The target is a site-specific integrase from Pseudomonadota.

Target sequence: MGSVDQYLKAAERENTLLSYASAVRHFEEEWKGLLPASSDAVARYLADYAATLSGSTLRHRLAALSRWHVDQGFTDPTKSPTIRQLLKGIRSVHNAPEKKARPLELDVLERVDAW

Starting nanobody, numbered sequentially along its chain: QVQLVESGGGMVQPGGSLRLSCAASGFTFSKYQMPWVRRAPGKGPEWVSTISIKGGRTSYADSVKGRFTISRDNAKNTLYLQMNSLKPEDTALYYCARFLGPGGFGGRRHWGQGTQVTVSS

Predicted structure:
């Protein structure tokens, strides 16, 4: 069953990239970030969403930005001590998984193509 | 065919200035954010600066803030980098790029040939 596994893994990879593209679009189109991004820009982006997004969502946003930069051949802006310390601070300040934004509707709206 | 042609490099002493240009053709230049990237001897590519589509937003690497200014002229399909207070650390091949947008994972990018900047006393 190697060929079935091959096709299932290909579908899983495609879904991951679509989710990453949506996260990168949020950074550029909603937050108005420039790409490629500086570490400072990534830090400000995370801080602006620290009160409304879960830690896992913030990490997913970081992974998407990281992959986009590395795939484009740029230095990865998410690999700095500042980003690591910021994540610790966010966790400390917002010590609960409570979300105040519209988490289900936000996820749906993040798939909208914005040109 | 996408073409990016950099010019304006040269040899200067520390503290000097240079202005780089990138002439773009074969695509709608005004639809793309544009970065400058540099590659120093023995190092991988380093992002230097990016400018938004209309030129109203800019960003810079910490190593060049306050010394370099990115600009663009969409009527001339040209990207610029004004480099002031140059340091030996700025010695590199400088090039512009057309990169993929947010959905561009695994896609093809276009790079110019680059223009050499050498800063030494």
């Amino acid at each position: 069953m190697g060929s079935v596994d091959q096709y299932l893994k290909a579908a899983e990879r495609e879904n991951t990239l679509l989710s990453y593209a949506s996260a990168v679009r949020h950074f550029e189109e909603e937050w108005k970030g420039l790409l490629p991004a500086s570490s400072d820009a990534v830090a400000r982006y995370l801080a602006d969403y620290a009160a409304t997004l879960s830690g896992s969502t913030l990490r997913h946003r970081l992974a998407a930005l990281s992959r986009w930069h590395v795939d484009q051949g740029f230095t990865d802006p998410t690999k700095s001590p500042t980003i690591r310390q910021l994540l610790k601070g966010i966790r400390s300040v917002h010590n609960a998984p409570e979300k105040k934004a519209r988490p289900l509707e936000l996820d749906v709206l993040e798939r909208v193509d914005a040109w | 065919q996408v073409q990016l042609v950099e010019s304006g490099g040269g040899m200067v002493q520390p503290g000097g200035s240079l202005r780089l240009s990138c002439a773009a053709s074969g695509f709608t230049f005004s639809k793309y954010q544009m970065p400058w990237v540099r590659r120093a001897p023995g190092k991988g590519p380093e992002w230097v600066s990016t400018i938004s589509i209309k030129g109203g937003r800019t960003s810079y690497a910490d190593s060049v803030k306050g010394r370099f200014t990115i600009s663009r002229d969409n009527a001339k399909n040209t990207l610029y980098l004004q480099m002031n207070s140059l340091k030996p650390e700025d010695t590199a091949l400088y090039y512009c790029a057309r990169f993929l947008g947010p959905g561009g994972f695994g896609g093809r990018r276009h790079w110019g040939q680059g223009t050499q900047v050498t800063v030494s006393s």

All structures and outcomes here come from computation, and none has been measured in an experiment.

## Step 1: G101P and P102N

In the binder's CDR3 loop, G101 makes a backbone hydrogen bond to target W68, and P102 rests against target V24, R25 and E28. Would you keep a variant with G101P and P102N, or drop it?

Result: Keep it; predicted binding improves, and this becomes the working design.

P101 only grazes target E28, while N102 lies against target R25. The backbones of binder N102 and G103 both hydrogen-bond to E28, and binder Q33 trades its bond with E28 for one to the backbone of target G33. Moving the rigid proline may shape the loop to meet E28, though neither mutation is tested alone.

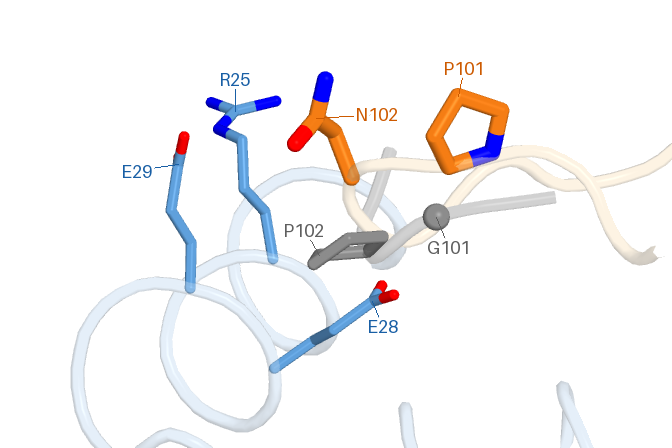
G101P and P102N near target R25, E28 and E29, with the old binder overlaid on the new pose, old side chains gray, new ones orange and target residues blue. Throughout, dashed lines are the polar contacts of just the one model drawn; the text counts only contacts that most of the models share.

## Step 2: Q33S, N102S and G103P

Binder Q33, in CDR1, touches target L34 and hydrogen-bonds to the backbone on either side of it. Binder N102 contacts target R25 and, like G103, bonds to target E28. May I ask whether Q33S, N102S and G103P reduce the binder's hold?

Result: Yes, the predicted hold is reduced, and the variant is dropped.

S33 hardly reaches L34, S102 has no stable contact, and P103 sits against target W68. Lost hydrogen bonds are a likely cause, since serine is shorter than glutamine and proline has no backbone NH to donate.

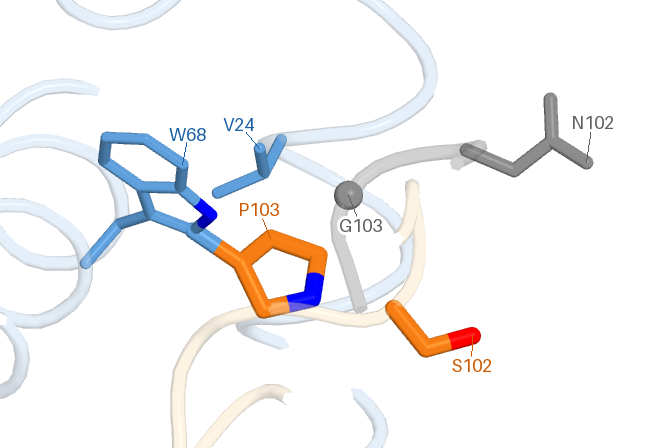
G103P and N102S with target V24 and W68, the old binder overlaid on the new pose.

## Step 3: Q33L, G103I and G104R

Binder Q33 bonds to the target backbone, while the backbones of G103 and G104 bond to target E28 and W68, respectively. Do Q33L, G103I and G104R weaken or strengthen binding?

Result: They greatly weaken predicted binding and are discarded.

No reliable pose emerges, so contacts cannot explain the loss. Leucine lacks glutamine's amide, and bulky replacements for the glycines may distort the loop.

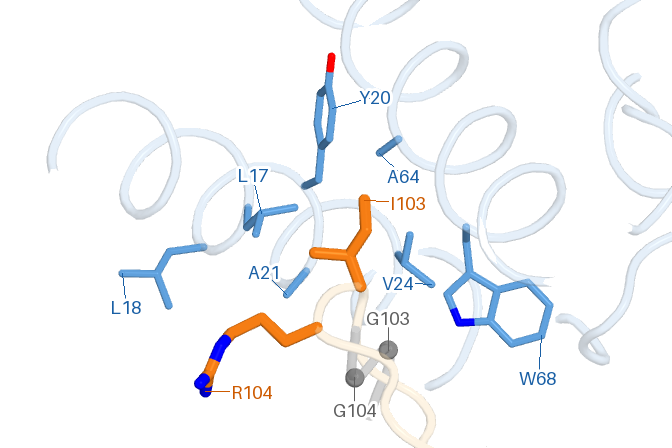
G103I and G104R placed on the earlier design's pose, with target L17, L18, Y20, A21, V24, A64 and W68.

## Step 4: G103P and G104L

The same CDR3 glycines meet target E28 and W68 through their backbones. If G103P and G104L were made, would binding suffer?

Result: No, it is predicted to hold about steady, and the working design stays.

P103 leans on target W68 and L104 on target L17, but binder N102 loses target R25 and E28, and binder F105 loses target Y20. The new nonpolar contacts may roughly repay those losses.

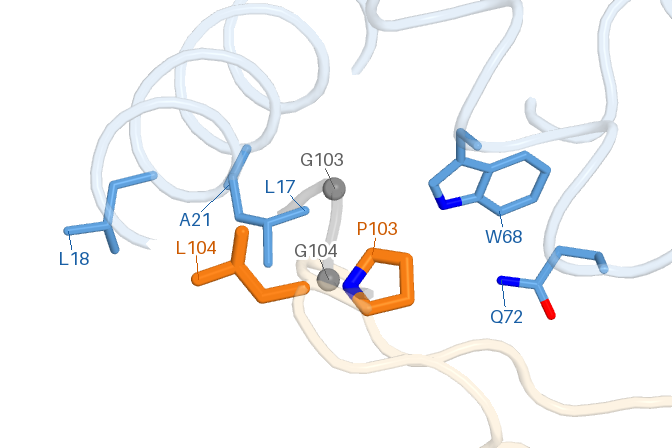
G103P and G104L with target L17, L18, A21, W68 and Q72, the old binder overlaid on the new pose.

## Step 5: L100E

Binder L100, in CDR3, has no lasting contact with the target. Does L100E sacrifice binding strength?

Result: No, computed strength is roughly preserved, but the mutation is not carried forward.

E100 also finds no partner, which probably explains why its charge is tolerated. Nearby, the backbone bond of binder G103 moves from target E28 to W68.

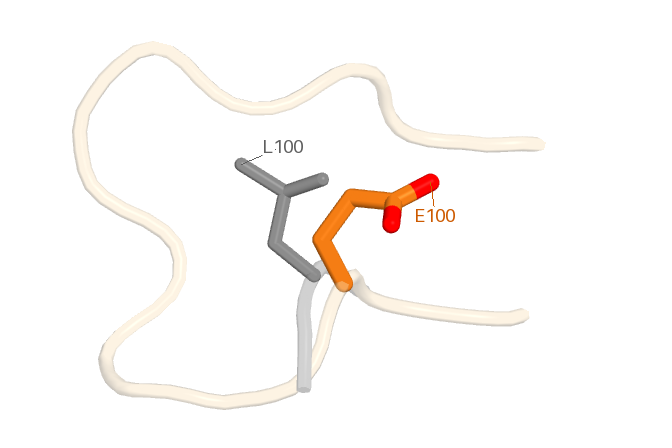
L100E, with no target residue near enough to draw.

## Step 6: P101R, N102S and R109D

In CDR3, P101 grazes target E28, N102 contacts target R25 and E28, and R109 lies against target Q72. Would you keep or drop a variant with P101R, N102S and R109D?

Result: Either way; predicted binding hardly shifts, so the working design is unchanged.

R101 forms a salt bridge with target E29, and S102 hydrogen-bonds to the same residue. D109 has no stable partner, and the loop's backbone bonds to E28 disappear. The attractive new charge pair may simply replace what is lost.

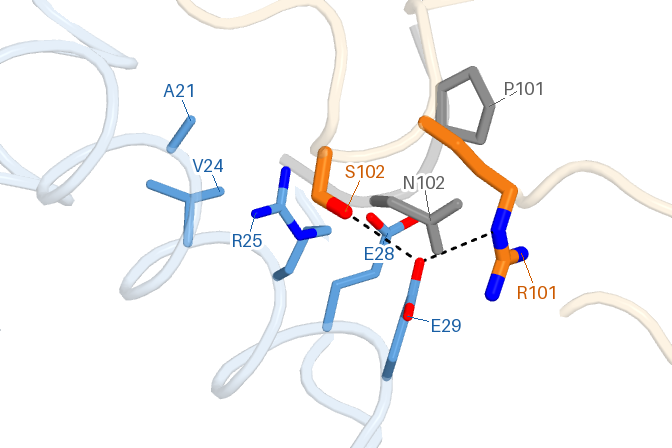
P101R and N102S with target A21, V24, R25, E28 and E29, the old binder overlaid on the new pose.

## Step 7: T50A

Binder T50, in CDR2, sits against target L34. Does T50A reduce how well the binder holds on?

Result: Yes, the modelled hold is reduced, so threonine stays.

A50 still touches L34, but binder F99 loses contact with target Q72. The smaller side chain may support its surroundings less well, although the local contacts do not show why.

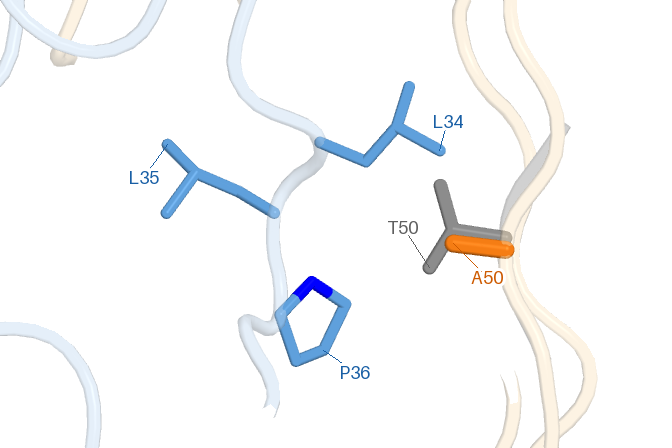
T50A beside target L34, L35 and P36.

## Step 8: S59D

Binder S59, also in CDR2, only brushes target L34. Does S59D weaken or strengthen binding?

Result: It strengthens predicted binding and joins the working design.

D59 hydrogen-bonds to target S38, and binder T50 gains a bond to the backbone of target P36. A carboxylate is a good acceptor for a serine hydroxyl, and aspartate's extra reach probably makes the pairing possible.

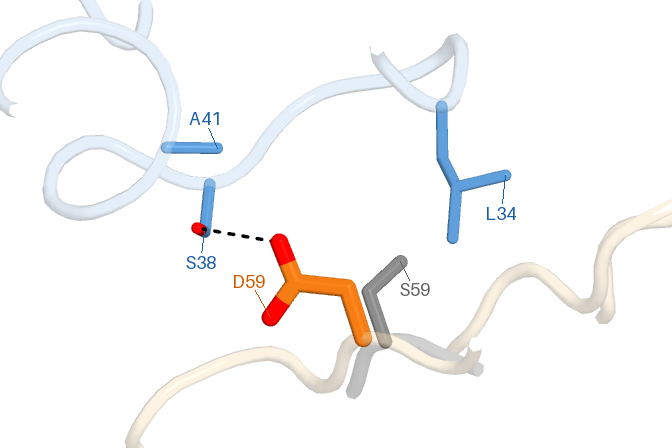
S59D beside target L34, S38 and A41.

## Step 9: D59A

Binder D59 now bonds to target S38. If D59A were made, would binding suffer?

Result: Yes, predicted binding would suffer badly, and aspartate is retained.

A59 merely skims target L34. The S38 bond vanishes, along with the bond from binder T50 to target P36 and the contact of binder W47 with target A37. Together with step 8, this suggests that the position needs an acceptor able to reach S38.

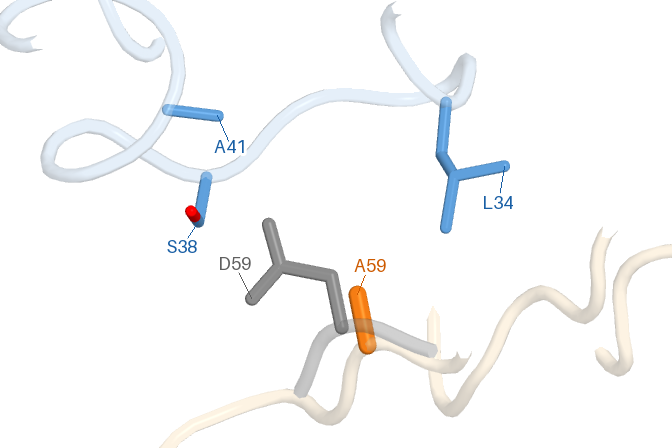
D59A beside target L34, S38 and A41.

## Step 10: L100E alongside D59

With D59 in place, binder L100 still lacks a regular target partner. Does L100E sacrifice strength in this setting?

Result: No, predicted strength is about the same, and the working design keeps leucine.

E100 again makes no persistent contact, consistent with a side chain that contributes little to the interface.

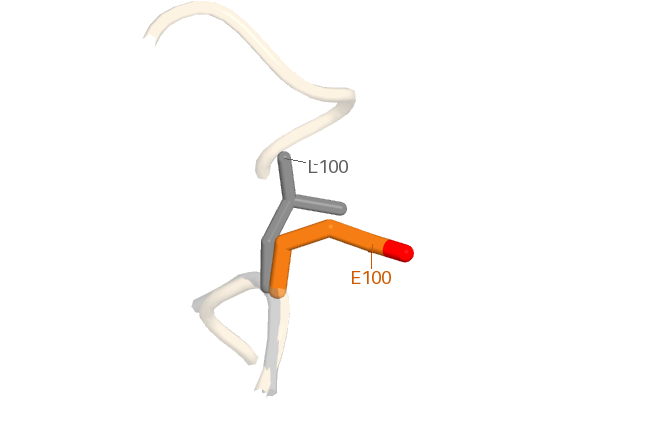
L100E, with no target residue within drawing distance.

## Step 11: Q33T and N102S

Binder Q33 currently touches target L34 and bonds to target E28 and the L35 backbone. Binder N102 touches target E29 and bonds to E28 through its own backbone. Would you keep the Q33T and N102S variant or drop it?

Result: Drop it; modelled binding suffers.

S102 contacts target R25 and hydrogen-bonds to E28 and E29, yet T33 scarcely reaches L34 and L35, and binder G103 loses its E28 bond. As in step 2, shortening Q33 is a plausible cause, though it is not isolated.

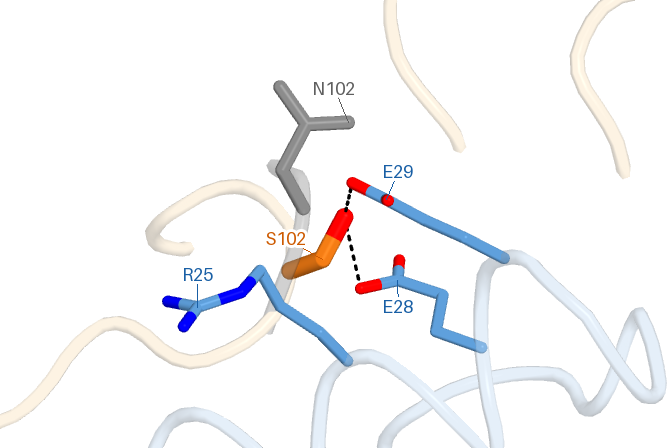
N102S beside target R25, E28 and E29.

## Step 12: L100E, N102S and R109D

Neither L100 nor R109 of the binder has a stable target contact at this point, while N102 meets target E28 and E29. If you don't mind my asking, do L100E, N102S and R109D loosen the hold?

Result: No, the predicted hold becomes firmer, and all three enter the working design.

The E100 backbone bonds to target W68, binder P101 settles against target V24 and R25, and binder Q33 rests on E28. S102 only brushes target A21 and R25, and D109 grazes target Q72. Some contacts go, including binder T50's bond to target P36. Since the new side chains touch so little, the gain may come from how the loop sits.

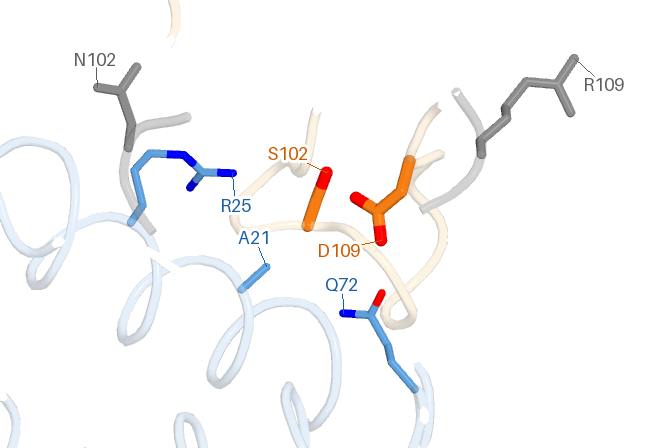
N102S and R109D with target A21, R25 and Q72, the old binder overlaid on the new pose.

## Step 13: F99N and P101D

In CDR3, F99 nestles among target P36, W68 and F74, while P101 covers target V24, R25 and E28. Do F99N and P101D weaken or strengthen binding?

Result: They sharply weaken computed binding, and neither is kept.

N99 bonds to the backbone of target L35 but gives up the ring's packing. D101 has no steady partner, and binder E100 loses its W68 bond. Small polar groups probably cover these nonpolar surfaces poorly, and E28 may repel the aspartate.

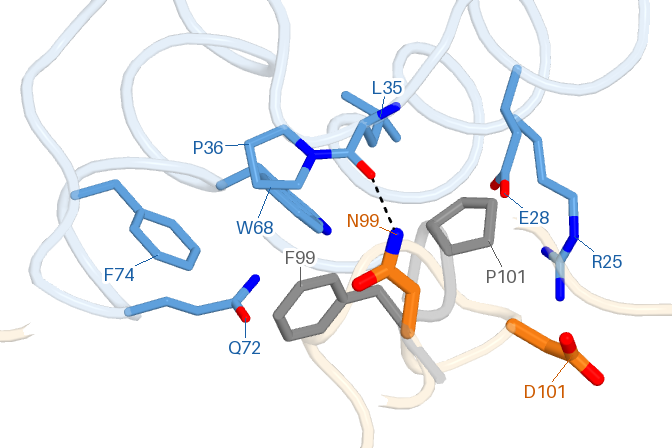
F99N and P101D with target R25, E28, L35, P36, W68, Q72 and F74.

## Step 14: D109R

Binder D109 makes only glancing contact with target Q72. If D109R restored the original arginine, would binding suffer?

Result: Yes, predicted binding would suffer greatly, so D109 remains.

R109 gains a hydrogen bond to Q72, but binder E100 loses target W68, P101 loses target V24, and Q33 no longer rests on target E28. Aspartate may therefore help indirectly by positioning CDR3. That benefit could depend on its neighbours, since the step 6 combination containing R109D brings no net gain.

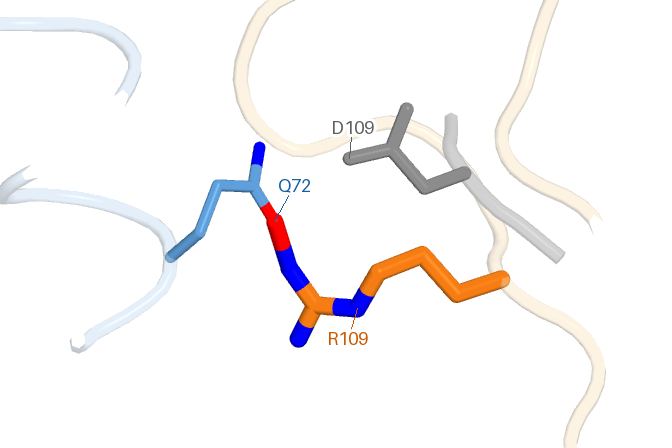
D109R beside target Q72.

## Step 15: T50M, P101I and F105Y

Binder T50 touches target L34, and P101 touches target V24, R25 and E28. Binder F105, in CDR3, fits against the target's helical residues L17, Y20, A21, V24, R67 and W68. Do T50M, P101I and F105Y sacrifice binding strength?

Result: Yes, much of the predicted strength is sacrificed, and the variant is set aside.

M50 and I101 both broaden their contacts, but Y105 makes no lasting contact at all. Its added hydroxyl may be unwelcome in this largely nonpolar site, although the other mutations could also displace the loop.

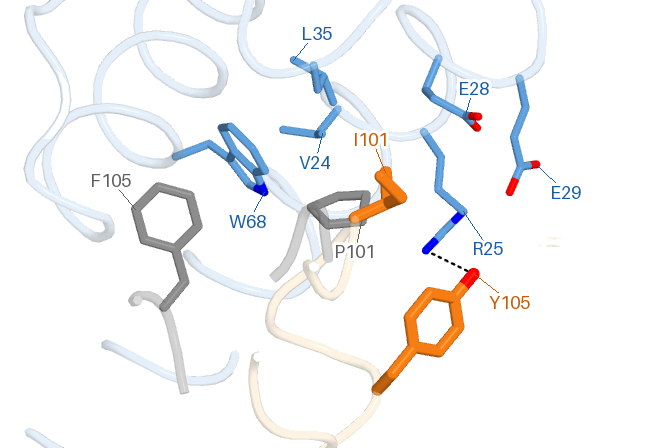
P101I and F105Y with target V24, R25, E28, E29, L35 and W68, the old binder overlaid on the new pose.

## Step 16: Q33K, T58V and F105Y

Binder Q33 touches target E28 and L34 and bonds to the target backbone at G33 and L35. Binder T58, in CDR2, brushes L34, and F105 occupies its helical site. Would you keep or drop Q33K, T58V and F105Y?

Result: Drop them; predicted binding suffers heavily.

The pose shifts. K33 forms a salt bridge with E28 but loses the L35 bond, V58 still only brushes L34, and Y105 retains just target A21. Tyrosine again accompanies lost packing, which makes it a suspect without proving it responsible.

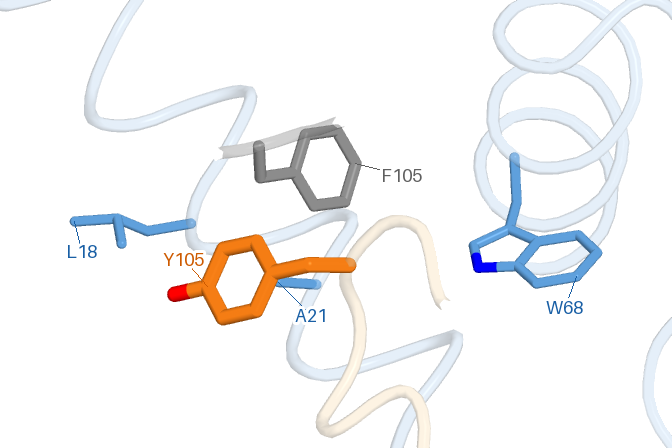
F105Y with target L18, A21 and W68, the old binder overlaid on the new pose.

## Step 17: Q33Y and T50M

Binder Q33 and T50 both touch target L34, with Q33 also bonding to the adjacent backbone. Might Q33Y and T50M reduce the binder's hold?

Result: Yes, the expected hold is greatly reduced, and both are rejected.

The pose is too uncertain to assign contacts. Two larger side chains may crowd the same target loop, but this is conjecture.

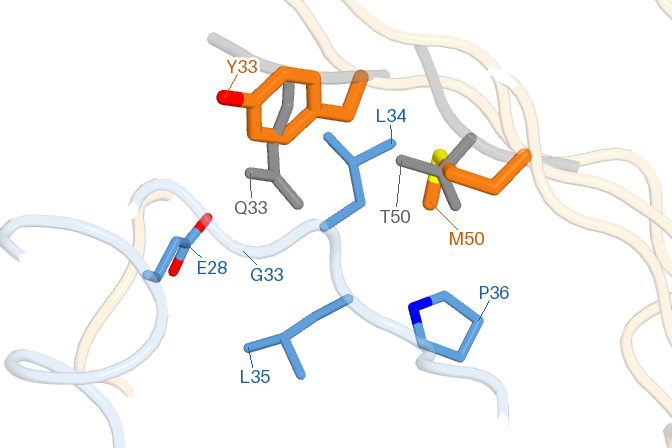
Q33Y and T50M with target E28, G33, L34, L35 and P36.

## Step 18: I51L and E100R

Binder I51, in CDR2, grazes target L34, and the backbone of binder E100 bonds to target W68. Do I51L and E100R weaken or strengthen binding?

Result: They weaken predicted binding severely and are not adopted.

Neither new residue keeps a stable contact. Binder Q33 loses its packing against target E28 and its bond to target G33, and binder P101 loses target V24. Reversing the charge may unsettle CDR3, but I51L could share the blame.

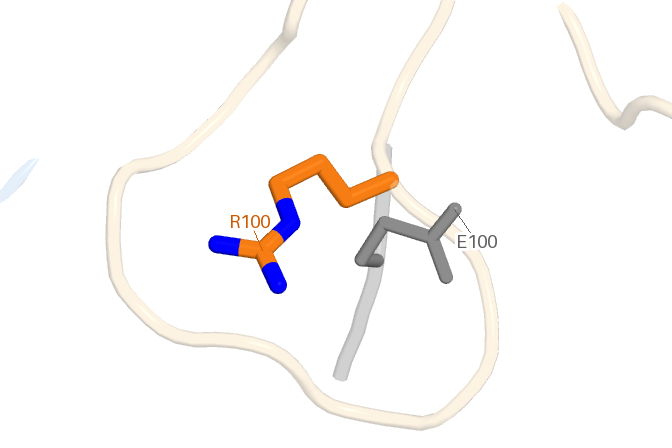
E100R, with no target residue close enough to show.

## The best design

The working design from step 12 is the best overall and is predicted to bind far better than the start. It carries S59D, L100E, G101P, P102S and R109D, and its interface is modelled with confidence.

Final sequence: QVQLVESGGGMVQPGGSLRLSCAASGFTFSKYQMPWVRRAPGKGPEWVSTISIKGGRTDYADSVKGRFTISRDNAKNTLYLQMNSLKPEDTALYYCARFEPSGGFGGRDHWGQGTQVTVSS

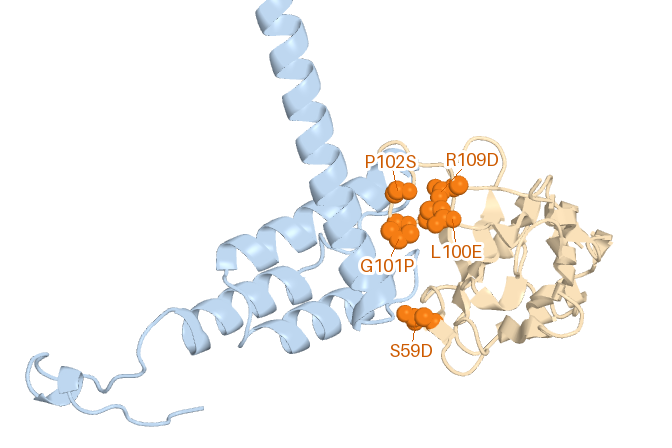
The whole final complex, with the target pale blue, the binder pale orange and side chains that differ from the start as orange spheres.

## What this target wants from a binder

The predictions favor nonpolar rings in CDR3: F105 against the target helices around Y20, V24 and W68, F99 among target P36, W68 and F74, and P101 over target V24, R25 and E28. Binder P35, V37, P45 and W47 extend the packing around target P36 and F74, though none is varied here.

Along the target loop from K32 to S38, they favor polar side chains with enough reach. Binder Q33 and R57 bond to its backbone, T50 rests on target L34, and D59 bonds to target S38. Aspartate is also favored over arginine at binder position 109 in the final design, despite little direct contact. Binder E100 contacts the target through its backbone, and L100E alone is neutral.

The predictions disfavor alanine at binder position 50 or 59. Combined mutations also argue, less conclusively, against replacing Q33, making 99 and 101 polar, adding a hydroxyl to F105, or putting arginine at 100. A new salt bridge or hydrogen bond is no guarantee of better predicted binding when existing contacts are lost along with it.